Mutations in an antibody Fv against an SCP2 domain-containing protein

The target was an SCP2 domain-containing protein: MVKFLSEEWLEQCKRYMHEKLDPEKDLKNVTTSLLGVVEHIPPENSTMNFYLNIDNGKLTDFTVSSGDSYEKEAEFVIMGSYGTFRGILKGETNMTIALLKNRLKLQGNKIKALRLMKPLDGVIASLREVTDEFEE

The starting Fv, with its heavy chain (HC) and light chain (LC) each numbered sequentially, was: VH: EVQLVQSGAEVKKPGSSVKVSCKASGGTFSNFRISWVRQAPGQGLEWMGAILVDDGSTNYAQKFQGRVTITADESTSTAYMELSSLRSEDTAVYYCARSLEGEIGIIYWGQGTLVTVSS VL: NFMLTQPHSVSESPGKTVTISCTRSSGSFDEDSVQWYQQRPGSAPTTVIYENNKRPSGVPDRFSGSIDSSSNSASLTISGLKTEDEADYYCQSYDISLELSVFGGGTKLTVL

Backbone model:
């Protein structure tokens, strides 16, 4: 059991995704990159971000850093509150609903982002499987 | 200000093809979804298909699959819809319509192009 | 894919409020956005609502849109009706899995 956005969480997510996800069937051989900006993290109201890069359905980079300063460029940037990301990871909502209801703000093409929703379900399910502790 | 200006009315014979143009003014043309929607006399709006200008990908309504071809030329900010094997039932006003940048929904409409198919 | 169903016609008096419904046959509006178009006789459509409840510039605030998830329906509400509001109104939504736009059959609004 590991805390969301911790270094151990990151390493276990990488391992789970490499072992459980099929590049073609689960991720449709997609090539993309995603920067997630997680705001309002309790108790200090801090900001963290995560970056992932997928090359032909294979995860090639997955990093977490603190603050709202980031140096990586990504095809998609999604921004939202800790509560929104927590709800997605717990399965209380999903990426499609959060994007359409503006609970996540998107930088990037929305049509191309929606095409990723099914592959992203696989990624999110892996993150849910390894995540068991959240900040309150 | 965004304007979509379409080519003029056409009269066609059954079995021929028509190609309607839609020129966008103002700003860049990339990262938009361009739809084609038709309206037969006294009928409602019928979506035919769309192109995502970013990557040239197209989606067509099943009814028109195999007869419609939608293209875009970024250098001229112009989208095209070609409908082949015309029938009298294809007599309609053909509209192009555009999304906001990076968005799905139709926001801006062209003035329409009347295509009349008669023998 | 899904269908969108609208009433054939509605009527109401000037100054009153009218609501036009749009019911989705399958799937949920929660996973998509709804647009509303106004078409006056002899004219091209214009957009009066996008993304469920947003108005393009120049559309008066007496036009509003809403979603009711429990009935899987969307509504266009026009308050303070004016005679120039007499038009056909279409709802439209997007099928995410097929990447298709779906139009309702249209509603003729008469302002008596």
């Amino acid at each position: 059991m590991v805390k969301f956005l911790s270094e151990e969480w990151l390493e276990q997510c990488k391992r789970y995704m490499h072992e459980k996800l099929d590049p073609e069937k689960d991720l449709k051989n997609v090539t993309t990159s995603l920067l997630g900006v997680v705001e309002h993290i309790p108790p200090e109201n801090s900001t963290m971000n995560f970056y992932l890069n997928i090359d032909n359905g294979k995860l090639t980079d997955f990093t977490v850093s603190s603050g709202d300063s980031y140096e990586k460029e990504a095809e998609f940037v999604i921004m939202g509150s800790y509560g929104t990301f927590r709800g997605i990871l717990k399965g209380e909502t999903n990426m499609t609903i959060a994007l359409l209801k503006n609970r996540l703000k998107l930088q990037g093409n929305k049509i191309k982002a929606l095409r990723l929703m099914k592959p992203l379900d696989g990624v999110i399910a892996s993150l849910r499987e390894v995540t068991d502790e959240f900040e309150e | 200000e965004v304007q979509l200006v379409q080519s003029g009315a056409e009269v066609k014979k059954p079995g021929s093809s028509v190609k309607v143009s839609c020129k966008a003014s103002g700003g860049t043309f990339s990262n938009f979804r361009i739809s084609w929607v038709r309206q037969a006399p006294g009928q409602g709006l019928e979506w035919m298909g769309a192109i995502l200008v970013d990557d040239g990908s197209t989606n067509y309504a099943q009814k028109f699959q195999g007869r419609v071809t939608i293209t875009a030329d970024e250098s001229t900010s112009t989208a095209y819809m070609e409908l082949s094997s015309l029938r009298s039932e294809d007599t309609a006003v053909y509209y192009c319509a555009r999304s906001l940048e990076g968005e799905i929904g139709i926001i801006y409409w062209g003035q329409g192009t009347l295509v009349t198919v008669s023998s | 894919n899904f269908m969108l169903t609208q009433p054939h016609s509605v009527s109401e008096s000037p100054g009153k409020t009218v609501t036009i419904s749009c019911t989705r046959s399958s799937g949920s509006f929660d996973e998509d956005s709804v647009q509303w178009y106004q078409q006056r006789p002899g004219s091209a459509p214009t957009t009066v609502i996008y993304e469920n409840n947003k108005r393009p510039s120049g559309v008066p605030d007496r036009f509003s849109g809403s979603i009711d998830s429990s009935s899987n329906s969307a509504s266009l509400t026009i308050s303070g009706l004016k005679t120039e509001d007499e038009a056909d109104y279409y709802c439209q939504s997007y099928d995410i899995s097929l990447e298709l736009s779906v139009f309702g059959g249209g509603t003729k609004l008469t302002v008596l």

All structures were computed rather than measured, so every effect on binding should be read as a prediction.

Candidate 1. Asparagine in place of HC Gly102 gave a better predicted binder. Both residues joined CDR-H3 to target Lys110 through a hydrogen bond between backbones, but asparagine also lay against Gly108 and Asn109 in a target loop. This added packing probably outweighed the loss of a hydrogen bond from HC Asn31 to target Asn109. The candidate became the parent.

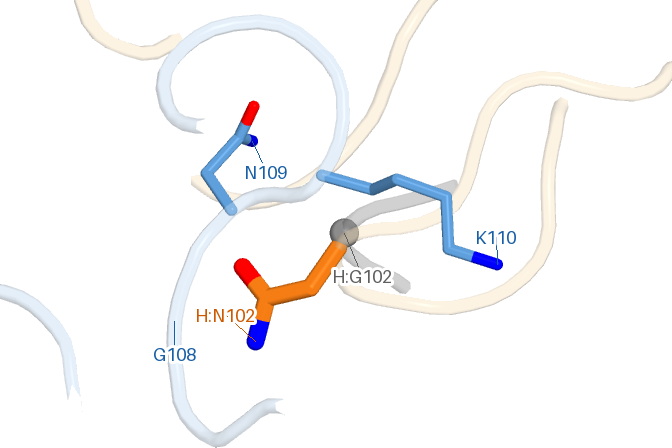
Asparagine (orange) in place of HC Gly102 (gray), with target Gly108, Asn109 and Lys110 in blue. Throughout, dashed lines are the polar contacts of just the one model drawn; the discussion ignores those that don't recur across predictions.

Candidate 2. Isoleucine in place of HC Leu52, with aspartate in place of LC Asn53, produced a large predicted loss. In the parent, the CDR-H2 leucine rested on target Asn109, Ile111 and Lys112, while the CDR-L2 asparagine had no consistent partner. The mutant could not be placed reliably on the target, leaving no new contacts to explain the result. Neither mutation was kept.

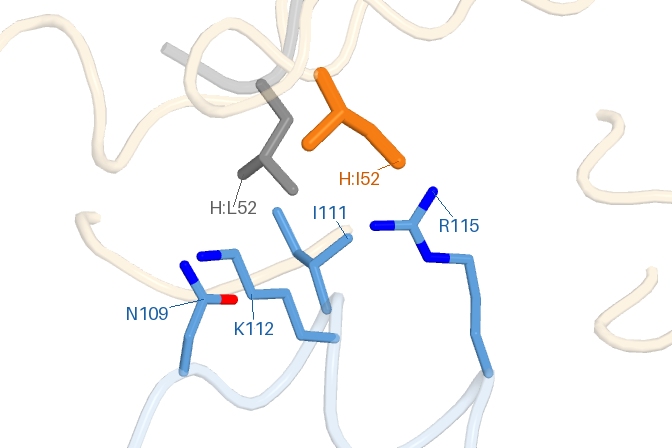
Isoleucine in place of HC Leu52, with target Asn109, Ile111, Lys112 and Arg115.

Candidate 3. Isoleucine in place of HC Leu52, now with threonine in place of LC Asp32, was far inferior by the score. The CDR-L1 aspartate had only grazed target Leu100, and the mutant's binding geometry was again uncertain. Suspicion fell on the shared isoleucine, although neither pair isolated it. The parent was retained.

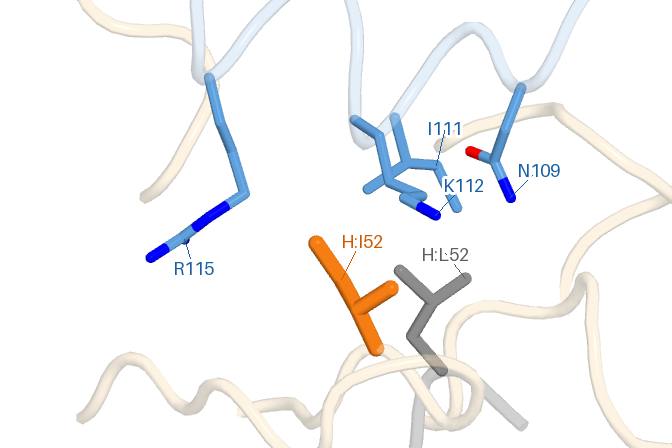
Target Asn109, Ile111, Lys112 and Arg115, shown with isoleucine in place of HC Leu52.

Candidate 4. With leucine in place of HC Glu103 and arginine in place of LC Asn52, the Fv was a poorer predicted binder. Leucine still touched target Lys110 but could not reproduce glutamate's salt bridge to it. Arginine brushed target Leu100 and Lys101, where asparagine had made no lasting contact. Either the lost charge pair or a positive charge near a lysine could have been responsible, and both mutations were dropped.

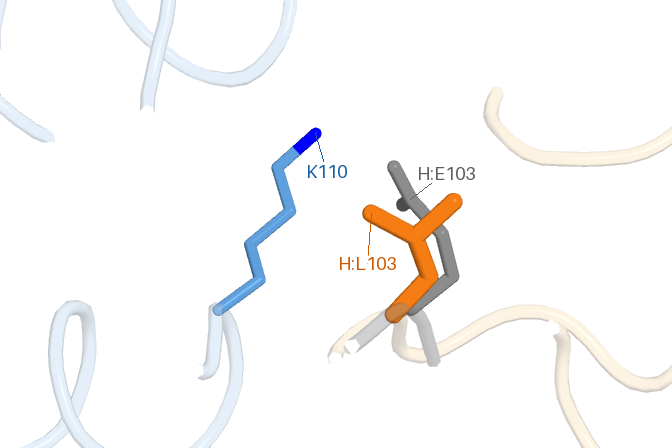
Leucine in place of HC Glu103, beside target Lys110.

Candidate 5. Valine in place of HC Arg33 was predicted to destabilize the complex greatly. Both side chains met target Ile111 from CDR-H1, so the contacts alone did not explain the loss. Arginine's long side chain may have covered that residue more fully or supported neighboring binder loops. Arginine stayed.

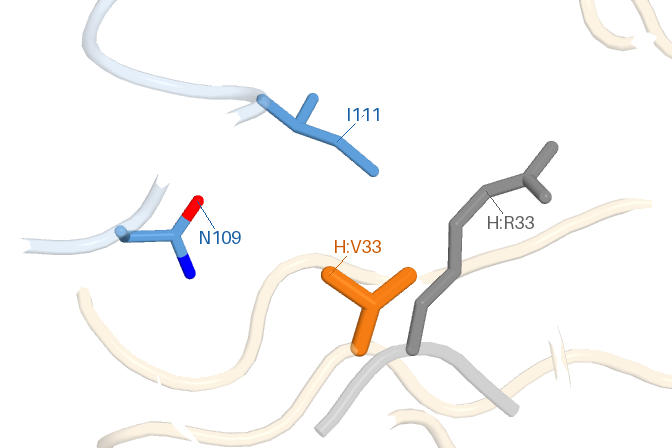
Valine in place of HC Arg33, with target Asn109 and Ile111.

Candidate 6. Asparagine in place of HC Asp54 and arginine in place of LC Lys54 made a much poorer predicted binder. The aspartate had formed a salt bridge with target Lys112, and the LC lysine had just reached target Asn102. Neutral asparagine could not preserve that bridge, but without a dependable model of the complex the cause remained open. The parent was unchanged.

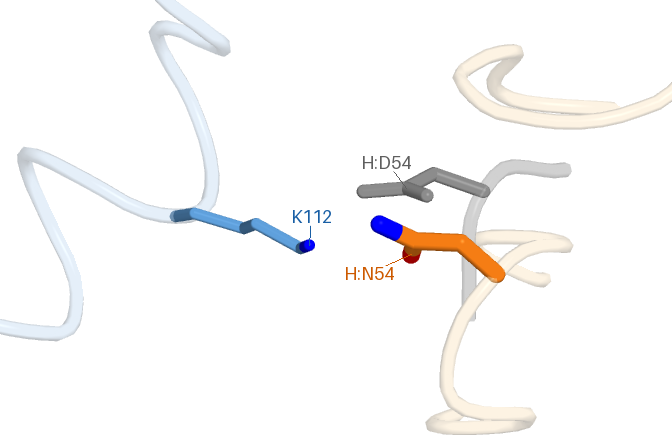
Asparagine in place of HC Asp54, with target Lys112.

Candidate 7. Serine in place of LC Asp32, together with aspartate in place of LC Asn52, brought a predicted gain. LC position 32 exchanged a faint contact with target Leu100 for a backbone hydrogen bond to target Lys101, and the previously unengaged LC position 52 formed a salt bridge with the same lysine. Engaging this lysine plausibly made up for LC Ile96 losing contact with target Leu100, though the mutations' separate shares were unknown. Both were carried forward.

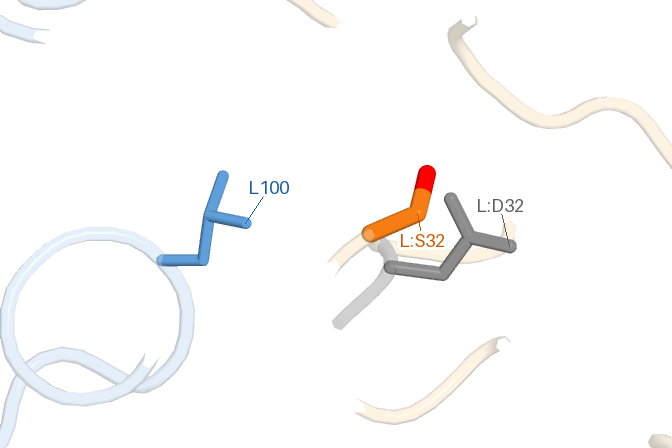
Serine in place of LC Asp32, with target Leu100.

Candidate 8. Valine in place of HC Asp54 and valine in place of LC Ser33 were together predicted to stabilize the complex. The HC valine gave up the salt bridge to target Lys112 and only skimmed that residue and target Asn109; HC Leu52 also lost its packing against the lysine. Whereas the serine had scarcely reached target Lys101, the LC valine settled against target Leu100, and LC Ile96 gained contact with target Thr96 and Leu100. Better nonpolar packing on this helix may have more than repaid the missing bridge. Both valines entered the parent.

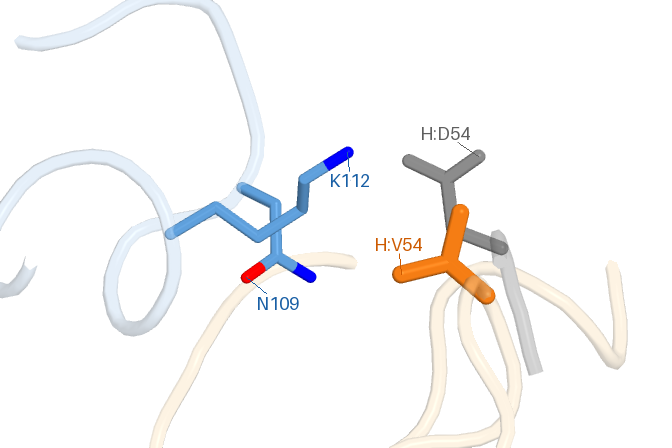
Valine in place of HC Asp54, with target Asn109 and Lys112.

Candidate 9. Serine in place of LC Ile96 caused a large predicted loss. The CDR-L3 isoleucine had covered target Thr96 and Leu100, whereas serine made only glancing contact with target Ile97. LC Leu98 picked up target Leu100, but HC Leu52, Asn102 and Ile104 lost packing along target residues 108 to 110. A bulky nonpolar side chain here therefore seemed to help seat both chains, and isoleucine was retained.

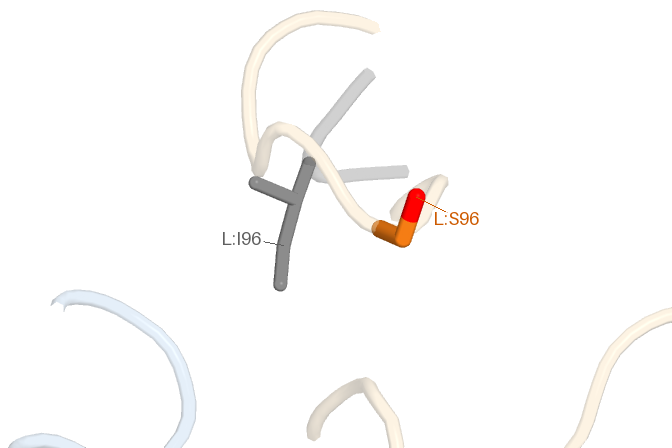
Serine in place of LC Ile96, with the parent superimposed on the new pose.

Candidate 10. Valine in place of HC Ile104, combined with methionine in place of LC Val33, was inferior by the score. The shortened CDR-H3 side chain held target Ile111 but no longer reached Lys110, against which HC Glu103 now packed. Methionine, like the valine before it, contacted target Leu100. The shorter reach or methionine's greater flexibility might have been the cost. Neither mutation was adopted.

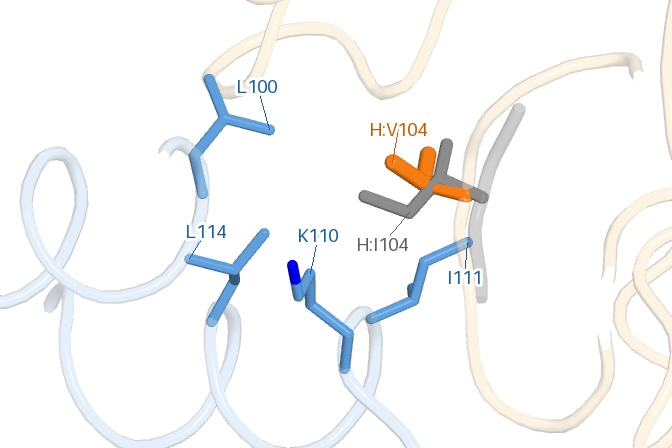
Valine in place of HC Ile104, with target Leu100, Lys110, Ile111 and Leu114.

Candidate 11. Tyrosine in place of HC Asp55 and phenylalanine in place of LC Val33 yielded a far poorer predicted binder. The Fv sat differently on the target. Aspartate's salt bridge to target Arg115 gave way to tyrosine contacts with target Lys28, Lys118 and Pro119, and LC position 33 moved from target Leu100 to Ile97. One or both rings may have been too large for the original arrangement, and the pair was discarded.

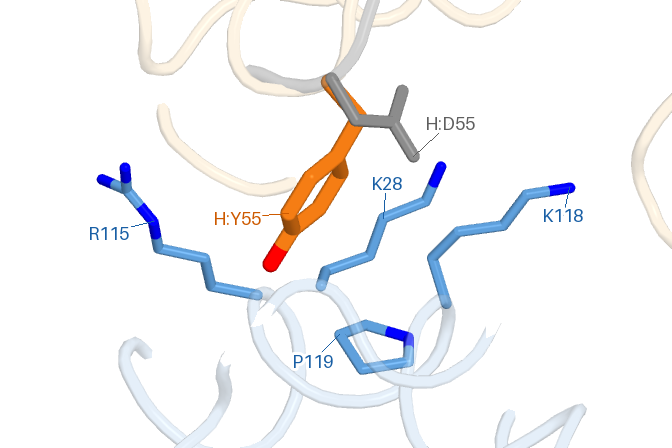
Tyrosine in place of HC Asp55, with target Lys28, Arg115, Lys118 and Pro119 and the parent overlaid on the new pose.

Candidate 12. Aspartate in place of both HC Ser57 and HC Asn102 was predicted to destabilize the complex severely. HC position 57 traded a hydrogen bond to target Arg115 for packing and a salt bridge. HC Asp102, however, kept only target Gly108, losing target Asn109 and the backbone bond to Lys110. That loss, or crowding of negative charge near HC Asp55, could have outweighed the new bridge. The parent stood.

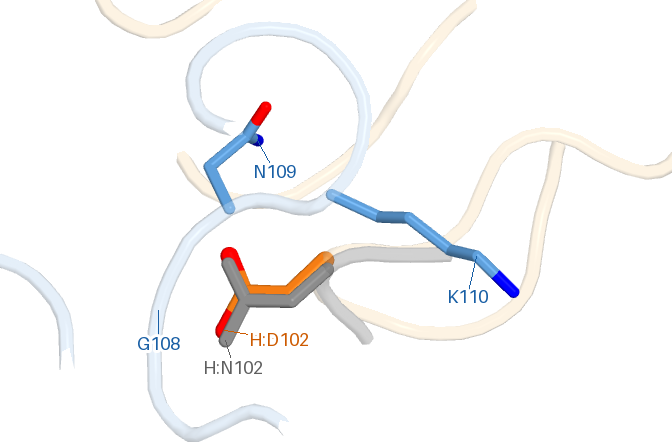
Aspartate in place of HC Asn102, with target Gly108, Asn109 and Lys110.

Candidate 13. Isoleucine in place of HC Leu52, on its own, gave a predicted loss. Contact with target Ile111 survived, but that with target Asn109 did not. The side chains are isomers, so branching closer to the backbone probably spoiled the fit. Candidates 2 and 3 had fallen further, but with additional mutations and an earlier parent. Leucine was kept.

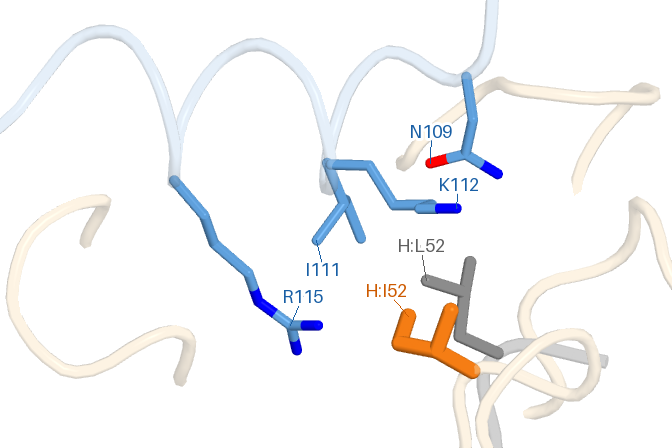
Isoleucine in place of HC Leu52, alongside target Asn109, Ile111, Lys112 and Arg115.

Candidate 14. Lysine in place of HC Arg33, with tyrosine in place of HC Leu52, was markedly inferior by the score. Lysine hardly reached target Ile111, on which arginine had rested, and tyrosine kept target Ile111 but exchanged Asn109 for Arg115. LC Glu51 gained a salt bridge to target Lys110, and LC Leu98 met target Leu100 and Leu114. However, HC Asn102, HC Ile104 and LC Ile96 lost their packing against target Gly108, Lys110 and Thr96, respectively. The new contacts apparently could not replace the old, and neither mutation was retained.

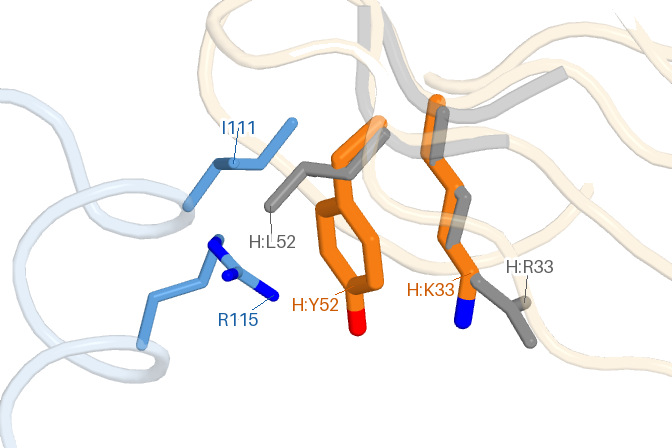
Tyrosine in place of HC Leu52 and lysine in place of HC Arg33, with target Ile111 and Arg115 and the parent overlaid on the new pose.

The best design overall was candidate 8, which included the mutations of candidates 1 and 7 and was a far better predicted binder than the starting Fv: VH: EVQLVQSGAEVKKPGSSVKVSCKASGGTFSNFRISWVRQAPGQGLEWMGAILVVDGSTNYAQKFQGRVTITADESTSTAYMELSSLRSEDTAVYYCARSLENEIGIIYWGQGTLVTVSS VL: NFMLTQPHSVSESPGKTVTISCTRSSGSFDESVVQWYQQRPGSAPTTVIYEDNKRPSGVPDRFSGSIDSSSNSASLTISGLKTEDEADYYCQSYDISLELSVFGGGTKLTVL

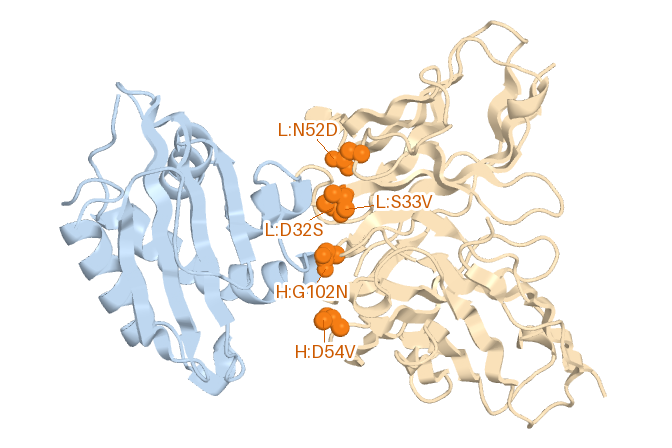
The final complex, with the target pale blue, the Fv pale orange and side chains that differ from the start as orange spheres.

Against this target, the predictions favored closely fitted nonpolar side chains bordered by acidic ones. HC Arg33, Leu52 and Ile104 gathered around target Ile111, while LC Val33 and Ile96 covered target Leu100. Neutral HC Asn102 added packing against the target loop while preserving the backbone bond to target Lys110. Among the target's basic residues, Lys101 paired with LC Asp52, Lys110 with HC Glu103, and Arg115 with HC Asp55 and LC Glu99. Small polar LC Ser32 and HC Ser57 added hydrogen bonds, whereas the salt bridge to target Lys112 appeared dispensable.

The predictions disfavored valine at HC 33, isoleucine at HC 52 and serine at LC 96, suggesting that reach and shape mattered at these positions. Less certainly, because the mutations came in pairs, they argued against aromatic rings at HC 52, HC 55 and LC 33, a shorter side chain at HC 104, removal of the acid at HC 103, a positive charge at LC 52, and extra acids at HC 57 and 102.